Mutating a nanobody against cytidine deaminase

The target is cytidine deaminase from Oscillospiraceae: MTRQEKERLVQAAREARSRCYAPYSHFAVGAAVQGESGNIYTGCNIECASFSATCCAERVAVYHAVMAGEKCLSAVAVAGGAQGDPVRGRTAPCGICRQVLSEFAASDMTVLMAVSEDAYEEVSLGSLLPMSFGPKDLQDTNDM

The starting nanobody, numbered sequentially along its chain: EVQLVESGGGLVQAGGSLRLSCVASGITLEDNITAWYRQPPGNERDWVATIAFESTAYADSVKGRFTVSRDNAKNTLYLQMNSLEPEDTATYYCWDAHGGIWGQGTLVTVSS

Predicted complex (target, then binder):
């Protein structure tokens, strides 16, 4: 990805925060994923009081991409902060969403974590999932 | 199975301090959005504070007095409550956004 593509993806994540439904945490997370097509799909956290019904921003973004026909994802950006406030502090993908991302992305997937309204950090998905288990793990085992 | 267990509640004089703990099992708190709520006697649950990775948010009524934090090695959420007032009397619950689960609560009573 070019620097401009990374900046665009992070900005999409920051902007997606405004659409959240976060009456329980009062914390707004936005996410954006890029498919291999180059298309960008956004999500925000959608909370429910009911057990297991809350959707994280990353998962909403992934579901949009899959519904649009994307088979693999190349990058994800996340941005978080108190609802109504600018992005402040680093926000990483949640643990469940790291597993969901690993279903549709390789370990070298670019992960962009907004730190503020104008800065972000970059890591690989594999650096966040040293002990992950998924379909690619099964394929690698079979080929070795 | 996911479980949240609160502790550290008790009787305290106004102006005092308490530290509440919430120990989690079945989830990793660092990877989730987690929060403290409180339910005053005869009232609904009110949001107190949220922590998500390195970011925090607070209800206006507790800003400057309460601090939420997390110990990742112990998988434990904390609420440091200072300058306690009788209006802070409540059962305090921890809550996890992804599991949508609540702990059993710990009672805090602030006497004048």
């Amino acid at each position: 990805m070019t620097r401009q593509e990374k900046e665009r993806l992070v900005q999409a994540a920051r902007e997606a925060r405004s659409r959240c439904y976060a009456p329980y945490s009062h914390f707004a997370v936005g996410a954006a994923v890029q498919g291999e097509s180059g298309n960008i799909y956004t999500g925000c956290n959608i909370e429910c009081a009911s057990f297991s019904a809350t959707c994280c921003a990353e998962r909403v973004a992934v579901y949009h991409a899959v519904m649009a026909g994307e088979k693999c994802l190349s990058a994800v950006a996340v941005a978080g902060g108190a609802q109504g406030d600018p992005v402040r502090g680093r926000t990483a993908p949640c643990g469940i969403c790291r597993q969901v991302l690993s279903e549709f992305a390789a370990s070298d997937m670019t992960v962009l974590m907004a730190v503020s309204e104008d800065a972000y950090e970059e890591v690989s998905l594999g650096s966040l999932l040293p002990m992950s288990f998924g379909p690619k793990d099964l394929q690698d085992t079979n080929d070795m | 199975e996911v479980q949240l267990v609160e502790s550290g509640g008790g009787l305290v004089q106004a102006g005092g301090s308490l530290r509440l703990s919430c120990v989690a099992s079945g989830i990793t708190l660092e990877d989730n959005i987690t929060a403290w709520y409180r339910q005053p006697p005869g009232n609904e649950r009110d949001w107190v504070a949220t922590i998500a990775f390195e970011s925090t948010a607070y209800a206006d009524s507790v800003k400057g007095r309460f601090t939420v934090s997390r110990d990742n090695a112990k998988n434990t959420l904390y609420l440091q409550m200072n300058s306690l007032e009788p209006e802070d009397t409540a059962t305090y619950y921890c809550w996890d956004a992804h599991g949508g689960i609540w702990g059993q609560g710990t009672l805090v009573t602030v006497s004048s």

All structures and binding effects here come from computation, and none has been measured.

The binder's Thr56, in the CDR2 loop, has no steady contact with the target. If the mutation T56F were adopted, would it be worth keeping?

Prediction: Yes, binding improves. Phe56 only grazes the target's Phe27 and Ala82, so the contacts do little to explain the gain. This variant becomes the template, the best design so far, on which further mutations are made.

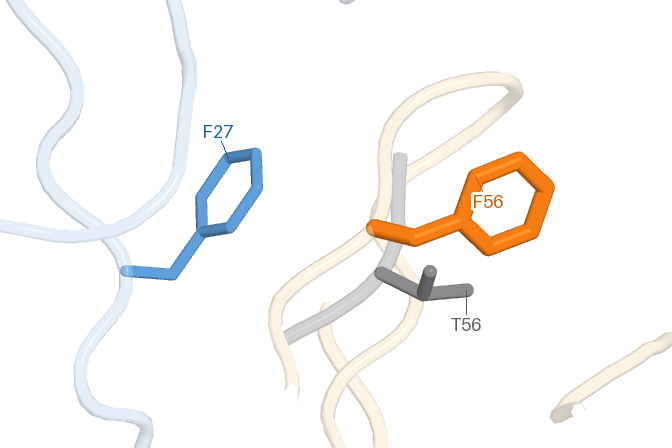
T56F beside target Phe27, with the old side chain in gray, the new one in orange and the target in blue. These views use one predicted model apiece and draw its polar contacts as dashes; the text goes by what most predictions agree on, which may be fewer bonds.

In CDR3, the binder's His98 rests against the target's Ile96. Does the H98G variant hold onto the target as well as the template does?

Prediction: No, it holds on less well. Gly98 makes no lasting contact, probably because it has no side chain to cover Ile96. His98 stays.

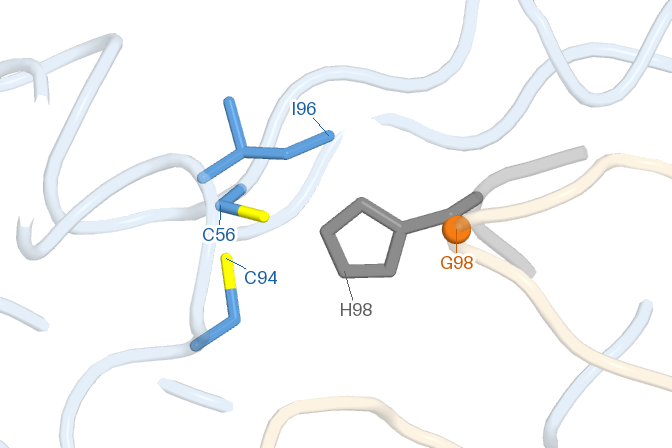
H98G with target Cys56, Cys94 and Ile96.

The binder's Glu54, in CDR2, meets the target's Arg90 through packing, a salt bridge and a hydrogen bond between backbones. Is E54L an improvement on the template?

Prediction: No, it is a large step backward, and the variant cannot be placed reliably on the target. Leucine could still offer a backbone hydrogen bond, so the lost negative charge is the likelier cause.

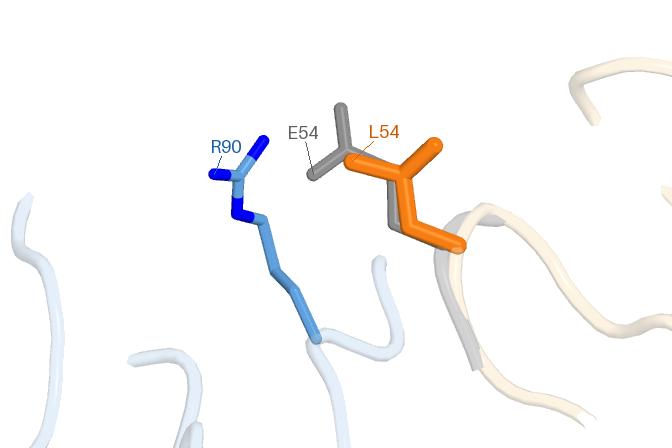
E54L with target Arg90.

Next door, the binder's Ser55 lies against the target's Phe27 and Gly89 and hydrogen bonds to the backbone of its Arg88. Where does S55A land relative to the template?

Prediction: On par. Alanine keeps the packing and loses the hydrogen bond, which suggests that this bond adds little. The template keeps serine.

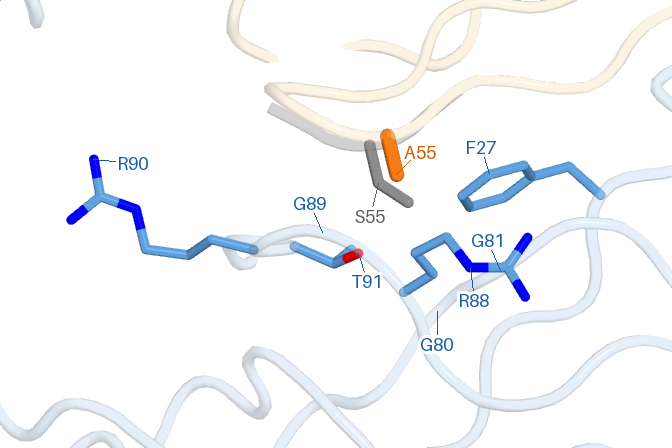
S55A among target residues including Phe27, Arg88 and Gly89.

The template's Phe56 brushes the target's Phe27 and Ala82. Would F56I be worth adopting?

Prediction: No, binding declines. Ile56 just reaches the target's Phe27. Elsewhere, binder Ala57 gains contact with that residue, while binder His98 loses its packing against target Ile96. The branched side chain may shift how the nanobody sits.

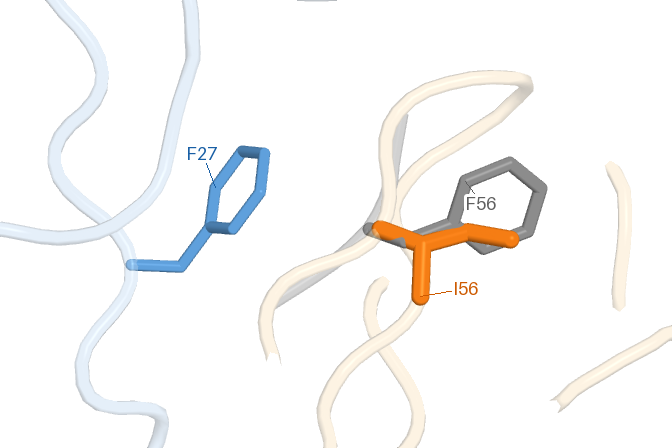
F56I with target Phe27.

Binder Ser55 sits by the target's Phe27, Arg88 and Gly89. With S55F, does the nanobody hold on as well as before?

Prediction: No, it holds on far less well, and no trustworthy bound arrangement emerges. Since alanine is tolerated, the likely trouble is that a phenyl ring needs more room than this spot offers.

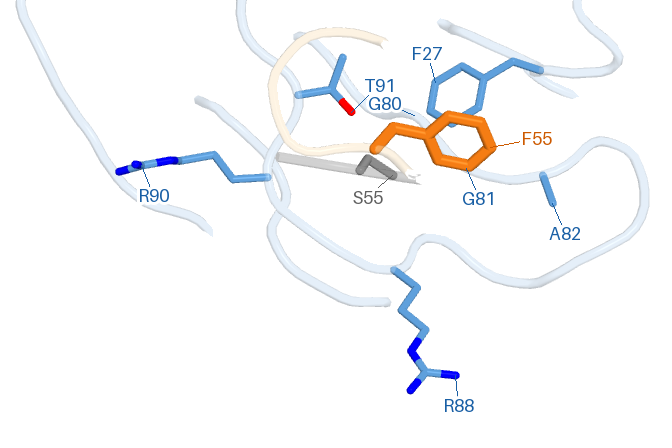
S55F laid onto the template's pose, near target residues including Phe27, Gly80, Gly81 and Arg88.

S55E puts a negatively charged glutamate in place of the same serine, beside the target's Phe27 and Gly89. Does this variant improve on the template?

Prediction: No, it is a major setback, and the binding geometry is uncertain. Glutamate and phenylalanine differ in chemistry but are both much larger than serine, which again suggests crowding. Burying a charge may add to the cost.

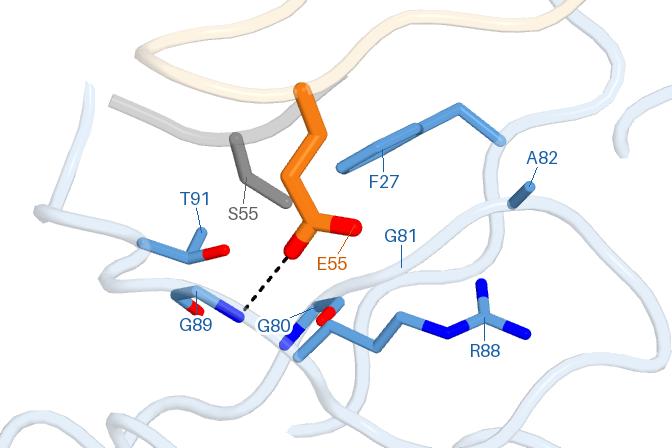
S55E among target residues including Phe27, Gly81, Arg88 and Gly89.

The binder's Phe53, also in CDR2, lies along the target's Arg90, Thr91 and Ala92. Where does F53L land relative to the template?

Prediction: Far below it, with no dependable placement on the target. Leucine is hydrophobic like phenylalanine, so greasiness alone does not seem to satisfy this target loop.

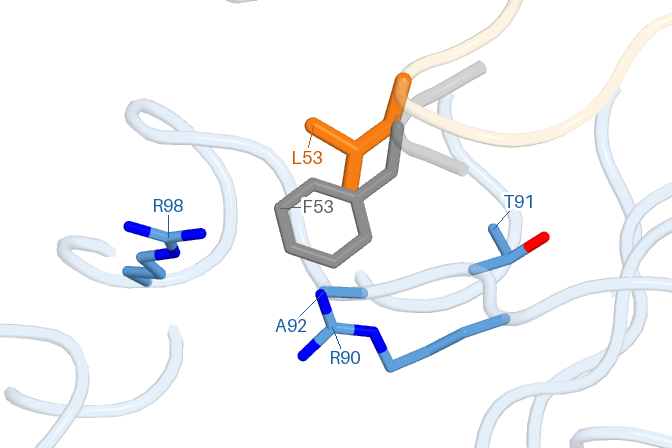
F53L with target Arg90, Thr91, Ala92 and Arg98.

Binder Glu54 pairs with the target's Arg90 through both side chain and backbone. If E54G were adopted, would it be worth keeping?

Prediction: No, binding declines sharply, and where the nanobody sits becomes unclear. Glycine may loosen the loop, but what it shares with leucine is the lack of a charge, which strengthens the case for the salt bridge.

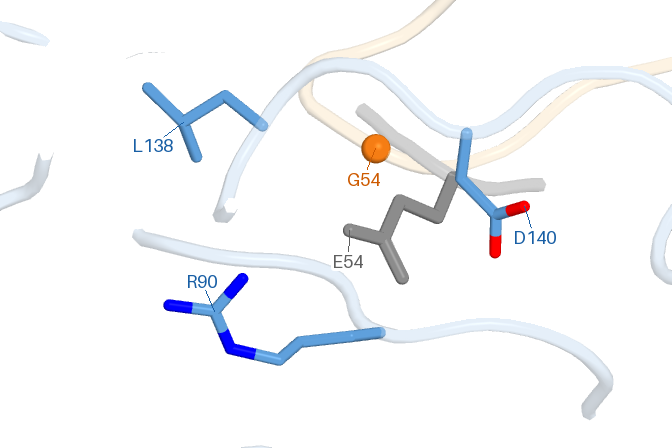
E54G with target Arg90, Leu138 and Asp140.

Earlier in CDR2, the binder's Thr50 hydrogen bonds to the backbone of the target's Ser25 and nestles against that residue and Phe27. Does the T50I variant still hold on as well?

Prediction: No, its hold is much weaker, and the complex is too uncertain to read contacts from. Isoleucine is branched like threonine, but it is larger and has no hydroxyl. The missing hydrogen bond, the extra bulk or both could be responsible.

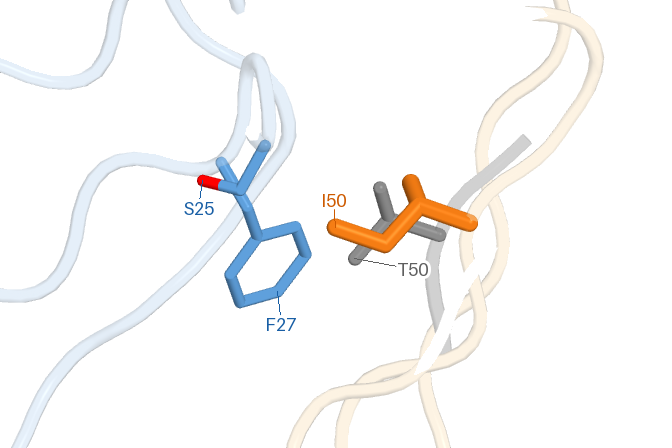
T50I with target Ser25 and Phe27.

F53M swaps the binder's ring along target Arg90, Thr91 and Ala92 for a flexible methionine. Is this an improvement on the template?

Prediction: No, it is a step backward, though a smaller one than with leucine. This variant also lacks a convincing bound position. Methionine may adapt to the loop somewhat better than leucine without replacing the ring's flat surface.

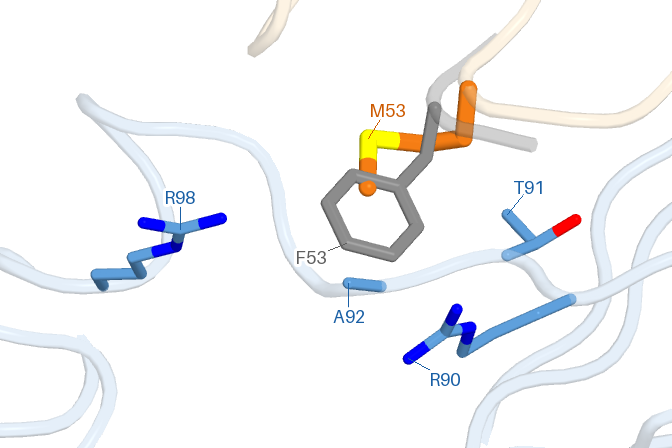
F53M with target Arg90, Thr91, Ala92 and Arg98.

Binder Phe56 makes only light contact with the target's Phe27 and Ala82. Where does F56L land?

Prediction: Below the template, with its position on the target in doubt. Threonine, isoleucine and leucine all trail phenylalanine here, so the aromatic ring may matter, though its sparse contacts do not show why.

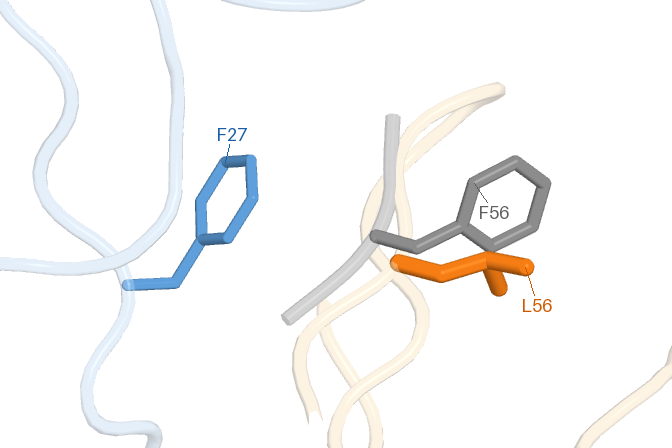
F56L with target Phe27.

Binder Ser55 touches the target's Phe27 and Gly89 and offers its hydroxyl to the backbone of Arg88. Would S55Y, which carries a hydroxyl on an aromatic ring, be worth keeping?

Prediction: No, binding falls steeply, and no reliable complex emerges. Tyrosine's hydroxyl probably sits too far out to stand in for serine's. With three large side chains faring badly and alanine on par, limited space is the simplest explanation.

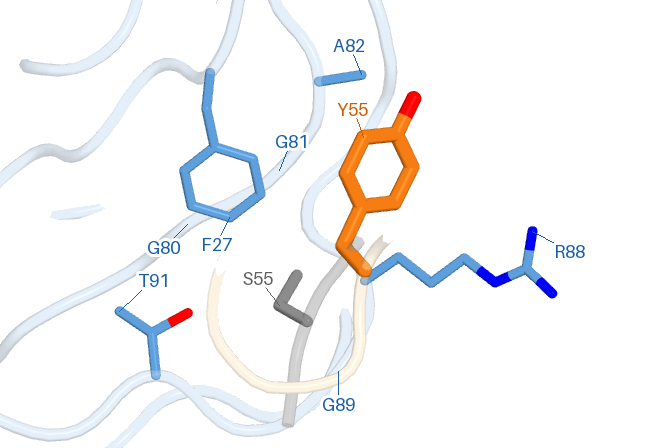
S55Y among target residues including Phe27, Gly81, Arg88 and Gly89.

F53D puts a short, acidic aspartate where binder Phe53 rests on the target's Arg90, Thr91 and Ala92. Does this variant hold on as well as before?

Prediction: Yes, and even better. Asp53 keeps contact with all three residues and adds a salt bridge to Arg90 and a hydrogen bond to the backbone of Ala92. Binder Ser55 trades its hydrogen bond to target Arg88 for one between its own backbone and that of Arg90, while binder Asp31 loses its packing against target Gly95.

An arginine and an available backbone group make this a polar site, which likely explains why aspartate succeeds where leucine and methionine do not. F53D joins T56F in the template.

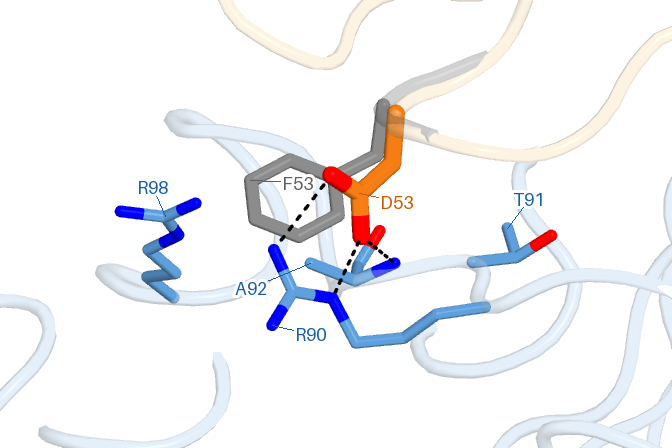
F53D with target Arg90, Thr91, Ala92 and Arg98.

In this template, binder His98 leans on the target's Cys94 and Ile96. Is H98M an improvement?

Prediction: Yes, it is. Met98 keeps both contacts, and its backbone hydrogen bonds to the target's Ser52. The backbone of binder Gly99 also gains a bond to Ser52, and binder Asp31 now touches target Ala92. A flexible, nonpolar side chain plausibly suits cysteine and isoleucine better than histidine does, and it may let CDR3 settle where its backbone can reach Ser52. H98M is carried into the template.

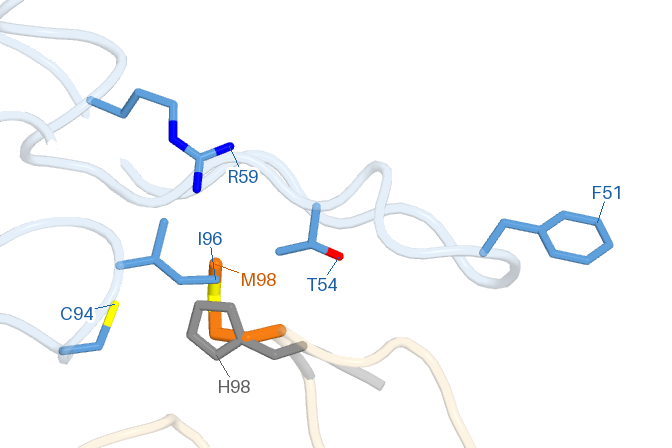
H98M with target Phe51, Thr54, Arg59, Cys94 and Ile96.

In CDR1, the binder's Asn32 skims the target's Cys94 and Gly95. Where does N32D land relative to the template?

Prediction: Below it. Asp32 has no persistent contact with the target, and binder Met98 loses its packing against Cys94. Aspartate is nearly the same shape as asparagine, so the likely cost is a charge that finds no partner. Asn32 stays.

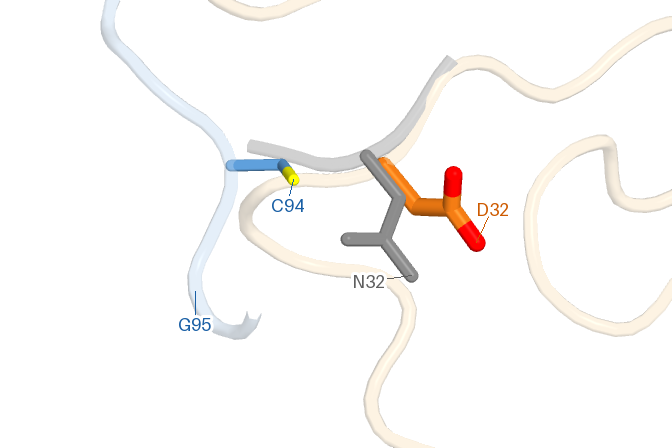
N32D with target Cys94 and Gly95.

The best design carries F53D, T56F and H98M. It is predicted to bind far better than the starting nanobody, although its interface is modelled with only moderate confidence.

Its sequence is: EVQLVESGGGLVQAGGSLRLSCVASGITLEDNITAWYRQPPGNERDWVATIADESFAYADSVKGRFTVSRDNAKNTLYLQMNSLEPEDTATYYCWDAMGGIWGQGTLVTVSS

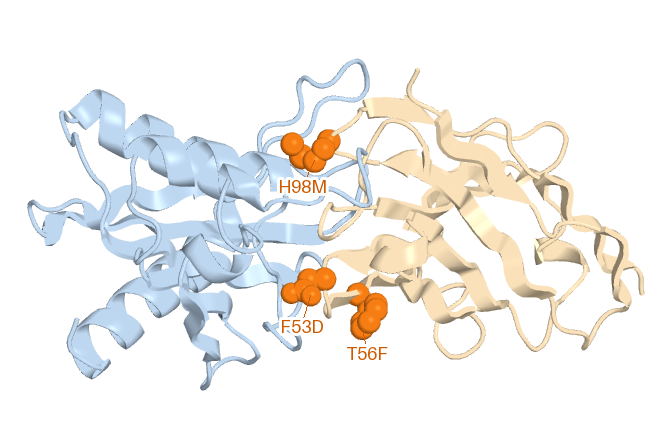
The final complex, with the target in pale blue, the binder in pale orange and the side chains from F53D, T56F and H98M as orange spheres.

Against this target, the predictions favor an acidic pair at binder positions 53 and 54, where aspartate and glutamate both form salt bridges with the target's Arg90. Around that pair, they favor threonine at 50 to bond with the backbone of target Ser25, a small serine or alanine at 55 beside target Phe27, and phenylalanine at 56. In CDR3, they favor methionine at 98 against target Cys94 and Ile96. The modelled interface also includes binder Glu30 and Asp31 paired with target Arg98, and binder Tyr37, Trp47 and Trp95 along target Tyr24 to His26, though no variant tests these.

The changes to avoid, by the same predictions, are large side chains at binder position 55, loss of the acid at 54, isoleucine at 50, leucine or methionine at 53, leucine or isoleucine at 56, and glycine at 98. Added negative charge is favored where it meets a partner, as at 53, and disfavored at 32, where it finds none.